Designing a minibinder against a bacterial peptidyl-prolyl cis-trans isomerase

The target was a bacterial peptidyl-prolyl cis-trans isomerase, an enzyme that speeds rotation about the peptide bond preceding proline. Its site comprised an aromatic pocket, the surrounding loops, an exposed sheet surface and the N-terminal tail.

Target sequence: MAKPVTFGLKAKNPGEKPAETTPPAGNKPGSPTESSNAPIKKTASGLQIQDLVEGTGKIAVTGSAVAVHYRGSLDDGTIFDESYKRGEPFTLMLGQGMVIKGWDEGLVGMKEGGKRRLTIPASLGYGDKGQGSIPGGATLHFDCEMMRVK

Starting binder, 88 residues: MKFYIWKFIWEDEEGDEDFFFDIKDEEKNEGYRIKISKGKIKIYPVPILSPDIPNAKEITKEEVEKLAEKINKLSVEEIKEKLEKYFQ

Folding the sequences together gives this model.
Amino acid sequence: MAKPVTFGLKAKNPGEKPAETTPPAGNKPGSPTESSNAPIKKTASGLQIQDLVEGTGKIAVTGSAVAVHYRGSLDDGTIFDESYKRGEPFTLMLGQGMVIKGWDEGLVGMKEGGKRRLTIPASLGYGDKGQGSIPGGATLHFDCEMMRVK
Amino acid sequence: MKFYIWKFIWEDEEGDEDFFFDIKDEEKNEGYRIKISKGKIKIYPVPILSPDIPNAKEITKEEVEKLAEKINKLSVEEIKEKLEKYFQ
């Protein structure tokens, strides 16, 4: 059995249901949506970073190959993507421009096992154009869990 | 009608290679990942793909559609070979 899924440009819609079915934030142990009083820092680029859990493993730097679980949402709480639904983390080489600028900047310094919340202005995300269900000008919220740093 | 394709290789803990081919649909401003791992293919949307991936190669919408038609007909290795041609 080589392939279970037809390769099509019409993948299932992000957020299969309207936002009204989004679970409440912040109440589950280990949930990326949980609330936190951890300090928020804002970088010169306008990126906001909140370290929820400090990891104990290798530190991700520019050029690291990493595997990241994430949940991305809009200001209204609409979840537009999450790796947890796919059952596997997203792998990338950090700092190579594979992903939006907020990720290339915001994941640097995470340790394996860490959890970090990123608030990404549109200039570090999809700008005025947006992408798919993400409107232009959107601020993006990501709860990220660093699963592996190579 | 411009699509772009990019390649990334990840060696897992067992020493097996996972091949990733990321495709950007510029018309819809949407990204997709083709993962080839252990003889299997997965395809899923990747909203976090950069709008400007460095060193991406051009691929036409027609080529992407032909590949999509063949995914259920060709072996995983044949699909991989077709994708690899963009990076020769």

Every structure and outcome here was computed, and none was measured in a laboratory.

At the start, a binder loop placed I48 in the pocket, among target Y70, F90, V99, W103 and F142. Binder F8 and W10 lay on the target's sheet, and binder R33 hydrogen bonded to target T91. Each design added swaps to the best design so far and was compared with it.

The first design carried F20W/R33H/I53V and, according to the prediction, held the target far worse. On strand 3, H33 stayed against target F90 but lost arginine's hydrogen bonds to target T91, probably for lack of reach. Binder W20 added contact with target F90, while the smaller V53 let go of target M98.

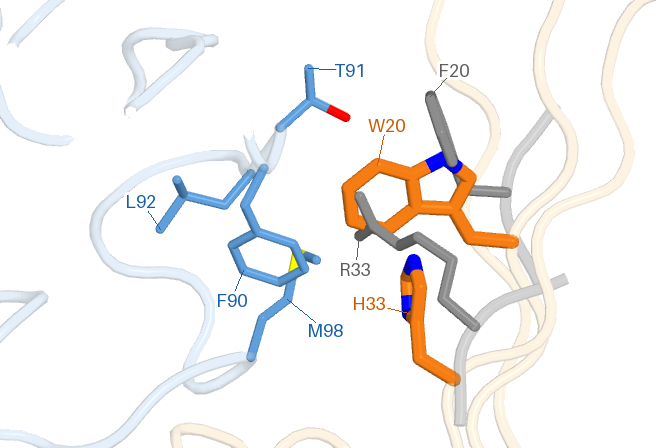
R33H and F20W near target F90 and T91, with old side chains gray, new ones orange and target residues blue. In every panel, a dashed line is a polar contact in that particular model; the text counts only contacts that most of the models share.

What I43L/P45F/L49F did was reduce predicted binding. On strand 4, L43 moved from target F7 to L9, and F45 only grazed target R86. Loop residue F49 settled against target F90, but binder P47 and I48 lost target F80 and V99 respectively, suggesting a disturbed pocket loop.

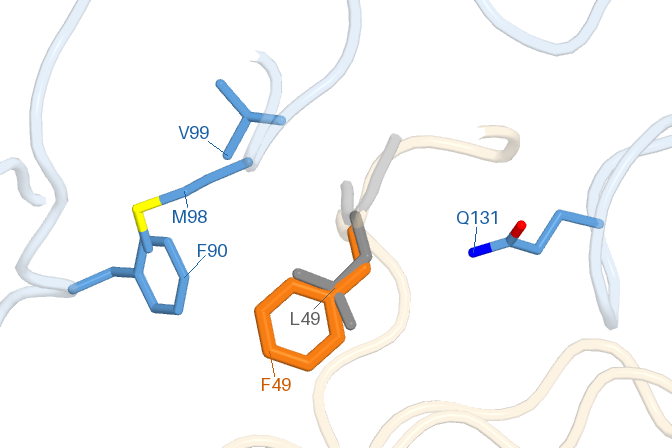
L49F beside target F90, M98, V99 and Q131.

With E26K/I43V/P47G, recognition of the target was expected to improve. Binder P47 had rested on target F80 and D81, with backbone hydrogen bonds to target Y126 and Q131. Glycine gave up that packing and bonded to target D81 and Y126, perhaps because its flexible backbone fitted the rim better. Binder K26 and V43 made no lasting contact, though no swap was tested alone. All three were carried forward in the new best design so far.

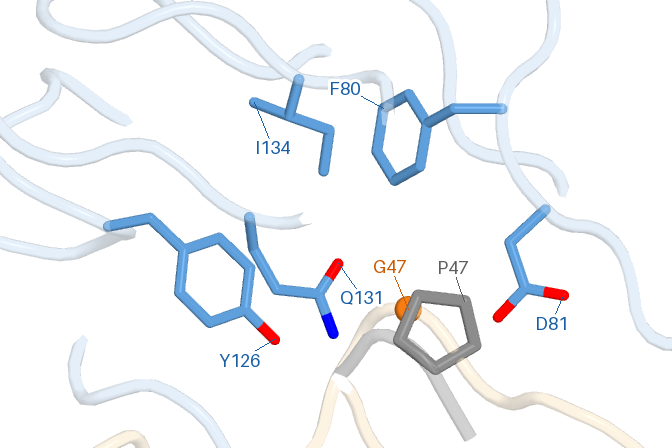
P47G among target F80, D81, Y126 and Q131.

In the prediction, V46S/L49Y/I53Q left the binder much worse at holding the target. Binder V46 had covered target F90, whereas the small, polar serine merely brushed target D81. Binder Y49 reached target F90 and Q53 bonded to the backbone of target M98, but binder I48 lost target Y70. New rim contacts apparently could not offset a poorer pocket fit.

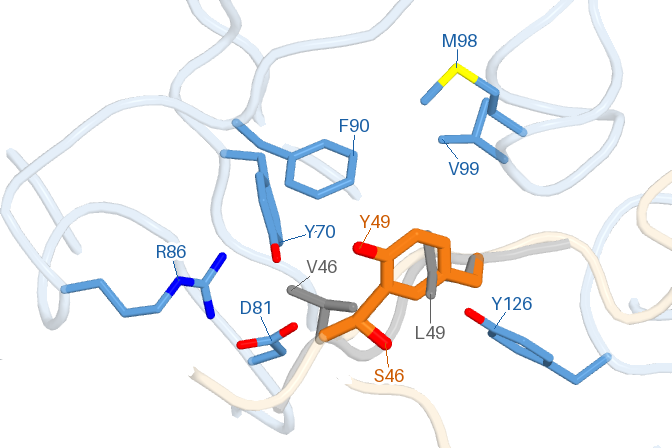
L49Y and V46S near target Y70, D81 and F90.

The computed effect of E13L/K42N/A68I was weaker binding. The first two swaps removed salt bridges to target R148 and E88, although leucine still leaned on that arginine. On the binder's helix, I68 gained target F7 and L9. The lost charge pairs plausibly outweighed this hydrophobic gain.

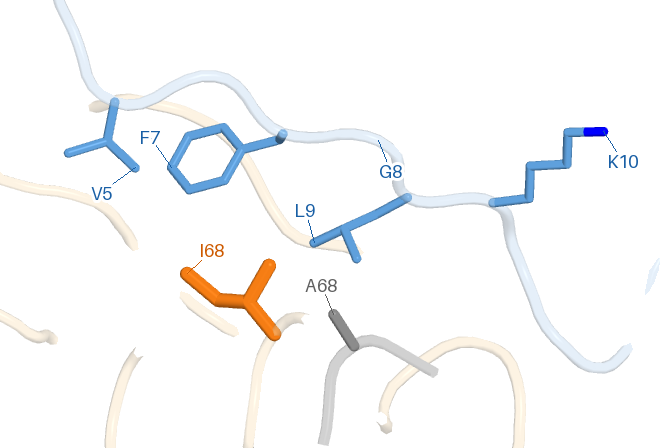
A68I beside target F7, G8 and L9.

Once D22M/Y32L/I53Q was made, modelled recognition deteriorated sharply. Binder M22 found no stable partner, L32 kept target F7, and Q53 again bonded to the backbone of target M98. The binder shifted position, separating its W6 from target M98 and its K42 from target E88. Which swap moved it was unclear.

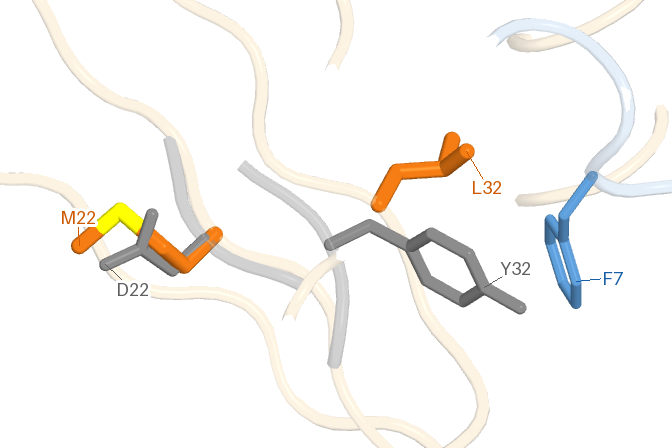
Y32L and D22M with target F7, the old binder laid onto the new pose.

The prediction for I48K/L49F/S50F was a far weaker hold. Lysine left the pocket that isoleucine had filled, presumably because burying a charge among aromatic rings is costly. The binder shifted and its F49 took over part of the pocket, but the backbone hydrogen bonds from binder positions 48 and 50 to target I100 and M98 disappeared.

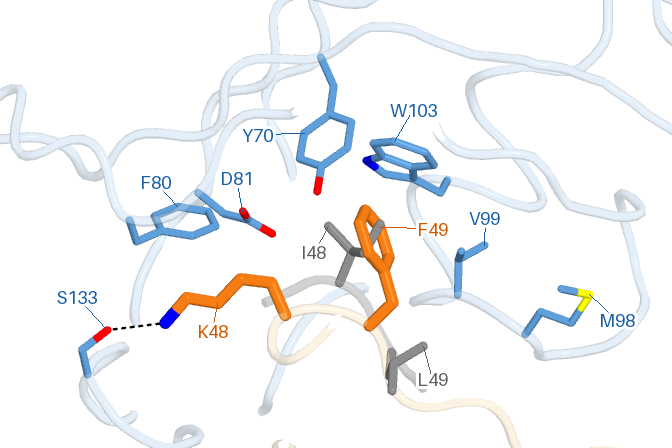
I48K and L49F near target Y70, F80, V99 and W103.

What N29L/I48A/V64L did was cut predicted binding severely. Alanine lost the pocket contacts too, suggesting that binder position 48 needed bulk as well as nonpolar character. Binder L29 traded a hydrogen bond to target G130 for contact with target F80, Y126 and I134, while L64 on the helix moved from target L9 to F7.

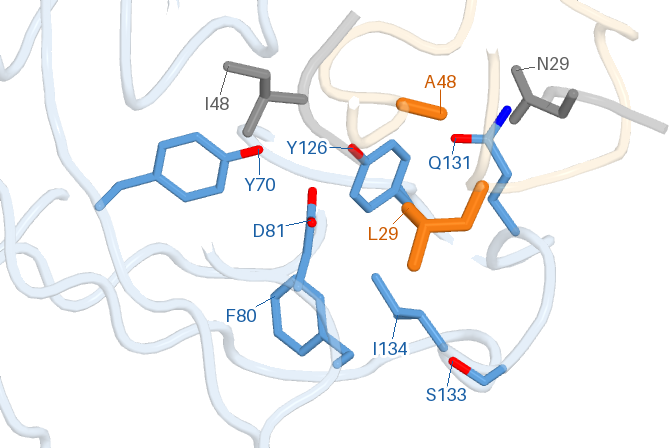
I48A and N29L near target Y70, F80, Y126 and I134.

Under W6M/Y32F/V43I, recognition was expected to continue about unaltered, and the swaps were not kept. On strand 1, methionine touched target M98 as tryptophan had, so a ring seemed unnecessary there. Binder F32 spread across target T6, F7 and L9, and binder I43 reached L9 as binder V64 left it.

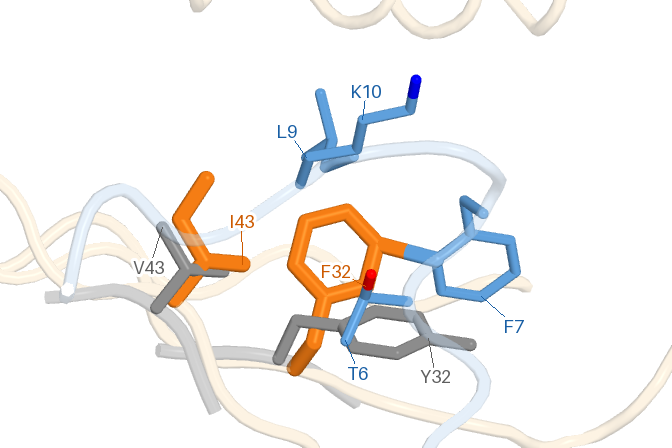
Y32F and V43I beside target T6, F7 and L9.

According to the prediction, K24H/V64L/L67K made the binder worse at holding the target. On strand 2, H24 only skimmed target Q131, much as lysine had. Neither L64 nor K67 on the helix engaged the target, and binder positions 64 and 32 lost target L9 and F7 respectively. A looser grip on the tail may have been responsible.

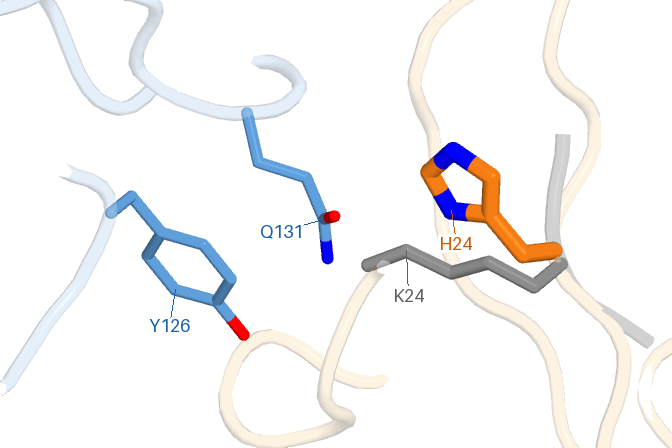
K24H near target Y126 and Q131.

M1L/D25F/Y32F basically left computed binding as it was and was not retained. Binder positions 1 and 25 had no settled contact before or after. Binder F32 exchanged target F7 for T6 and L9, while binder F3 picked up F7, so the tail appeared simply to change partners.

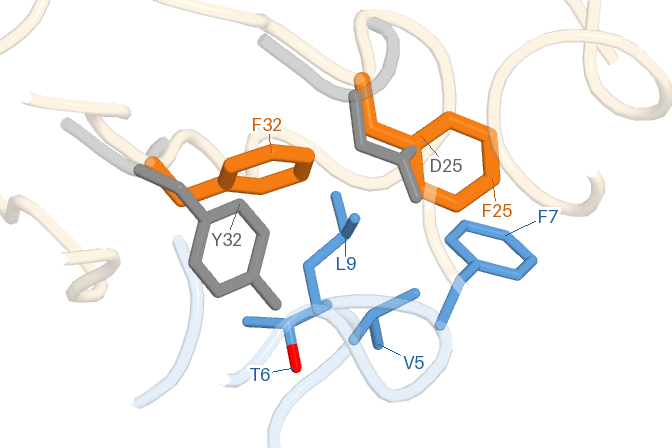
Y32F and D25F with target V5, T6, F7 and L9.

With E30Q/Y32I/A68N, predicted recognition stayed about level, and the best design so far stood. On strand 3, Q30 moved from target G132 to F7, and I32 touched target F7 and L9. Binder N68 gained a hydrogen bond to the backbone of target G8. Extra tail contacts again brought no evident benefit.

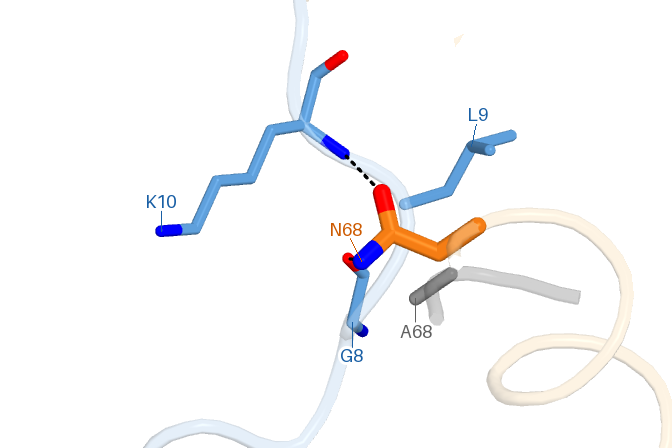
A68N beside target G8, L9 and K10.

As modelled, I34L/V46F/K61Q greatly weakened the binder's hold. Loop residue F46 still met target F90 but lost the backbone hydrogen bond to target Q131, and binder F8 came off target M98. Binder L34 and Q61 gained tail contacts. Together with the earlier serine, this hinted that position 46 suited a compact hydrophobic residue.

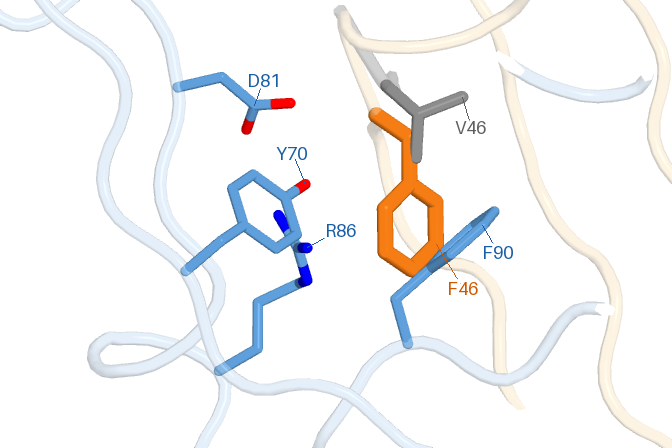
V46F among target Y70, D81, R86 and F90.

What E11A/I41H/Y44L did was lower predicted binding. Binder A11 kept its backbone bond to target K150, H41 stayed out of contact, and L44 on strand 4 touched target E88 as well as R86. The cost may have been indirect, since binder I48 lost its hydrogen bond to target Y126, and binder N29 its bond to target G130.

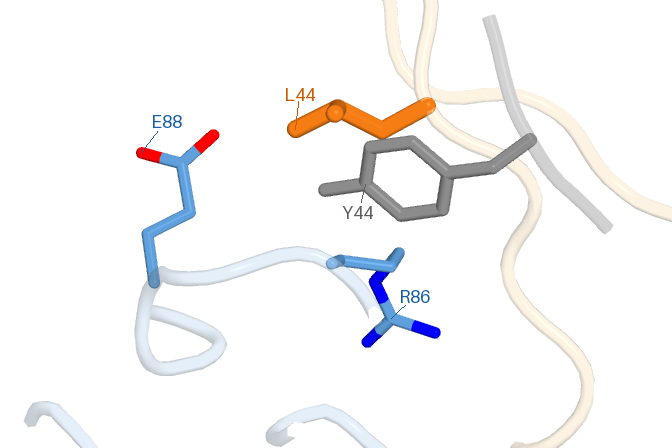
Y44L beside target R86 and E88.

After N29L/R33H/L49W, computed recognition deteriorated greatly. Binder H33 bonded to the backbone of target T91 but no longer to its side chain, and binder L29 again lost the bond to target G130. Binder W49 lay on target F90 and M98, possibly displacing binder F8 from the latter. Every design with an aromatic residue at position 49 had fared worse, though always alongside other swaps.

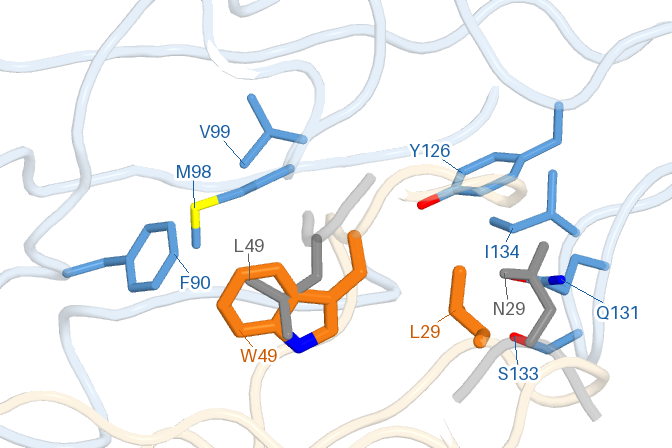
L49W and N29L near target F90, M98, Y126 and I134.

By the prediction, R33Y/K35S/D52E made the binder far poorer at holding the target. Tyrosine, like histidine, preserved contact with target F90 without bonding to the side chain of target T91. Nearby on strand 3, S35 gave up the salt bridge to target E88, while binder E52 remained marginal. The polar losses were the likeliest cause.

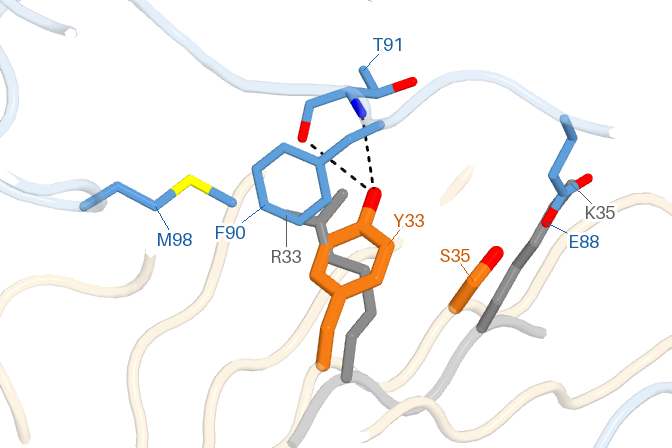
R33Y and K35S beside target E88, F90 and T91.

The effect of F8I/W10F/Y32L was a large drop in modelled binding. On strand 1, I8 lost target T91 and M98, and F10 lost target V66 and A67, so the smaller side chains seemed to cover too little of the sheet. Binder L32 touched more of the tail, but binder R33 lost its bond to the side chain of target T91.

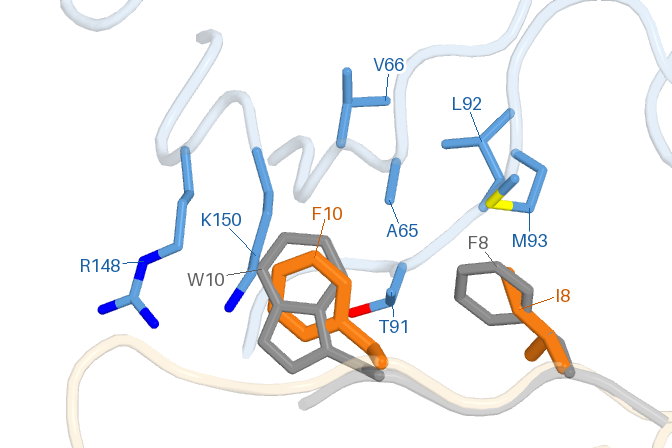
W10F and F8I over target A65, V66, T91 and M93.

With E13D/K28G/G31A, recognition was predicted to improve, and the swaps were kept. Binder D13 preserved the salt bridge to target R148, and A31 remained at the fringe of target Q131. Where binder K28 had hardly made contact, glycine formed a backbone hydrogen bond with target G132, although binder N29 lost its contacts. Glycine may have let this loop turn more comfortably, but its share was not isolated.

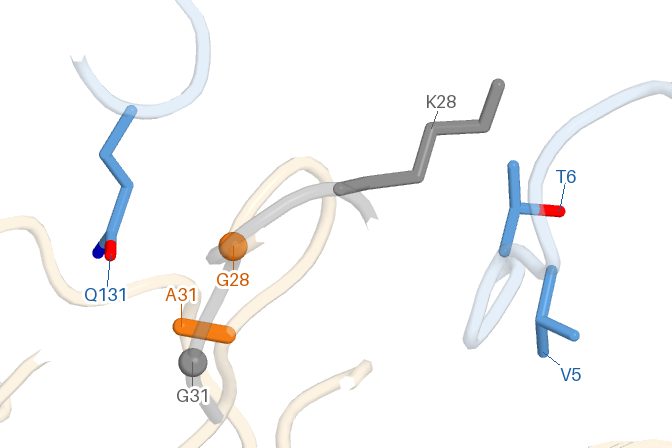
K28G and G31A with target V5, T6 and Q131.

The best design overall combined E26K/I43V/P47G with E13D/K28G/G31A. It was predicted to bind far better than the start, with a confidently modelled interface.

Final binder: MKFYIWKFIWEDDEGDEDFFFDIKDKEGNEAYRIKISKGKIKVYPVGILSPDIPNAKEITKEEVEKLAEKINKLSVEEIKEKLEKYFQ

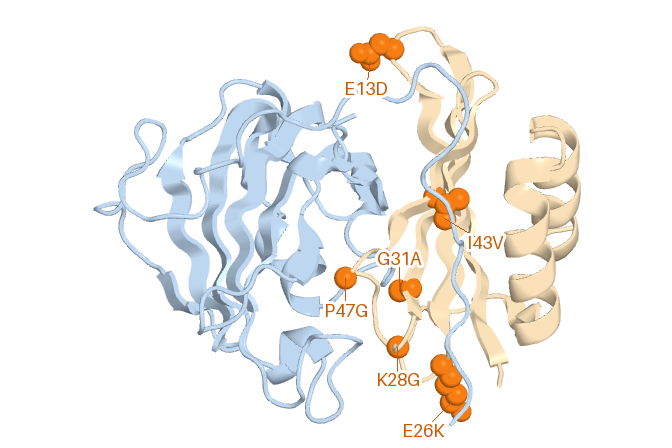
The whole final complex, with the target pale blue, the binder pale orange and side chains that differ from the start as orange spheres.

Because swaps came in groups, the lessons for single positions remained inferences. The predictions favored a bulky hydrophobic residue, here isoleucine, at binder position 48 to fill the aromatic pocket. Around it they favored compact V46, flexible G47, nonaromatic L49 and small, polar S50, with the loop's backbone bonded to the target's rim. Large aromatics at binder positions 8 and 10 covered the sheet, and arginine at 33 engaged target F90 and T91. An acid at binder position 13 paired with target R148, lysines at 35 and 42 paired with target E88, and glycine at 28 met the backbone of target G132.

The predictions disfavored a charged or tiny residue at binder position 48, aromatics at 46 or 49, smaller side chains at 8 and 10, and the loss of R33 or the salt bridges. Contact with the target's tail seemed worth keeping, but adding more did not compensate for losses at the pocket or along the sheet.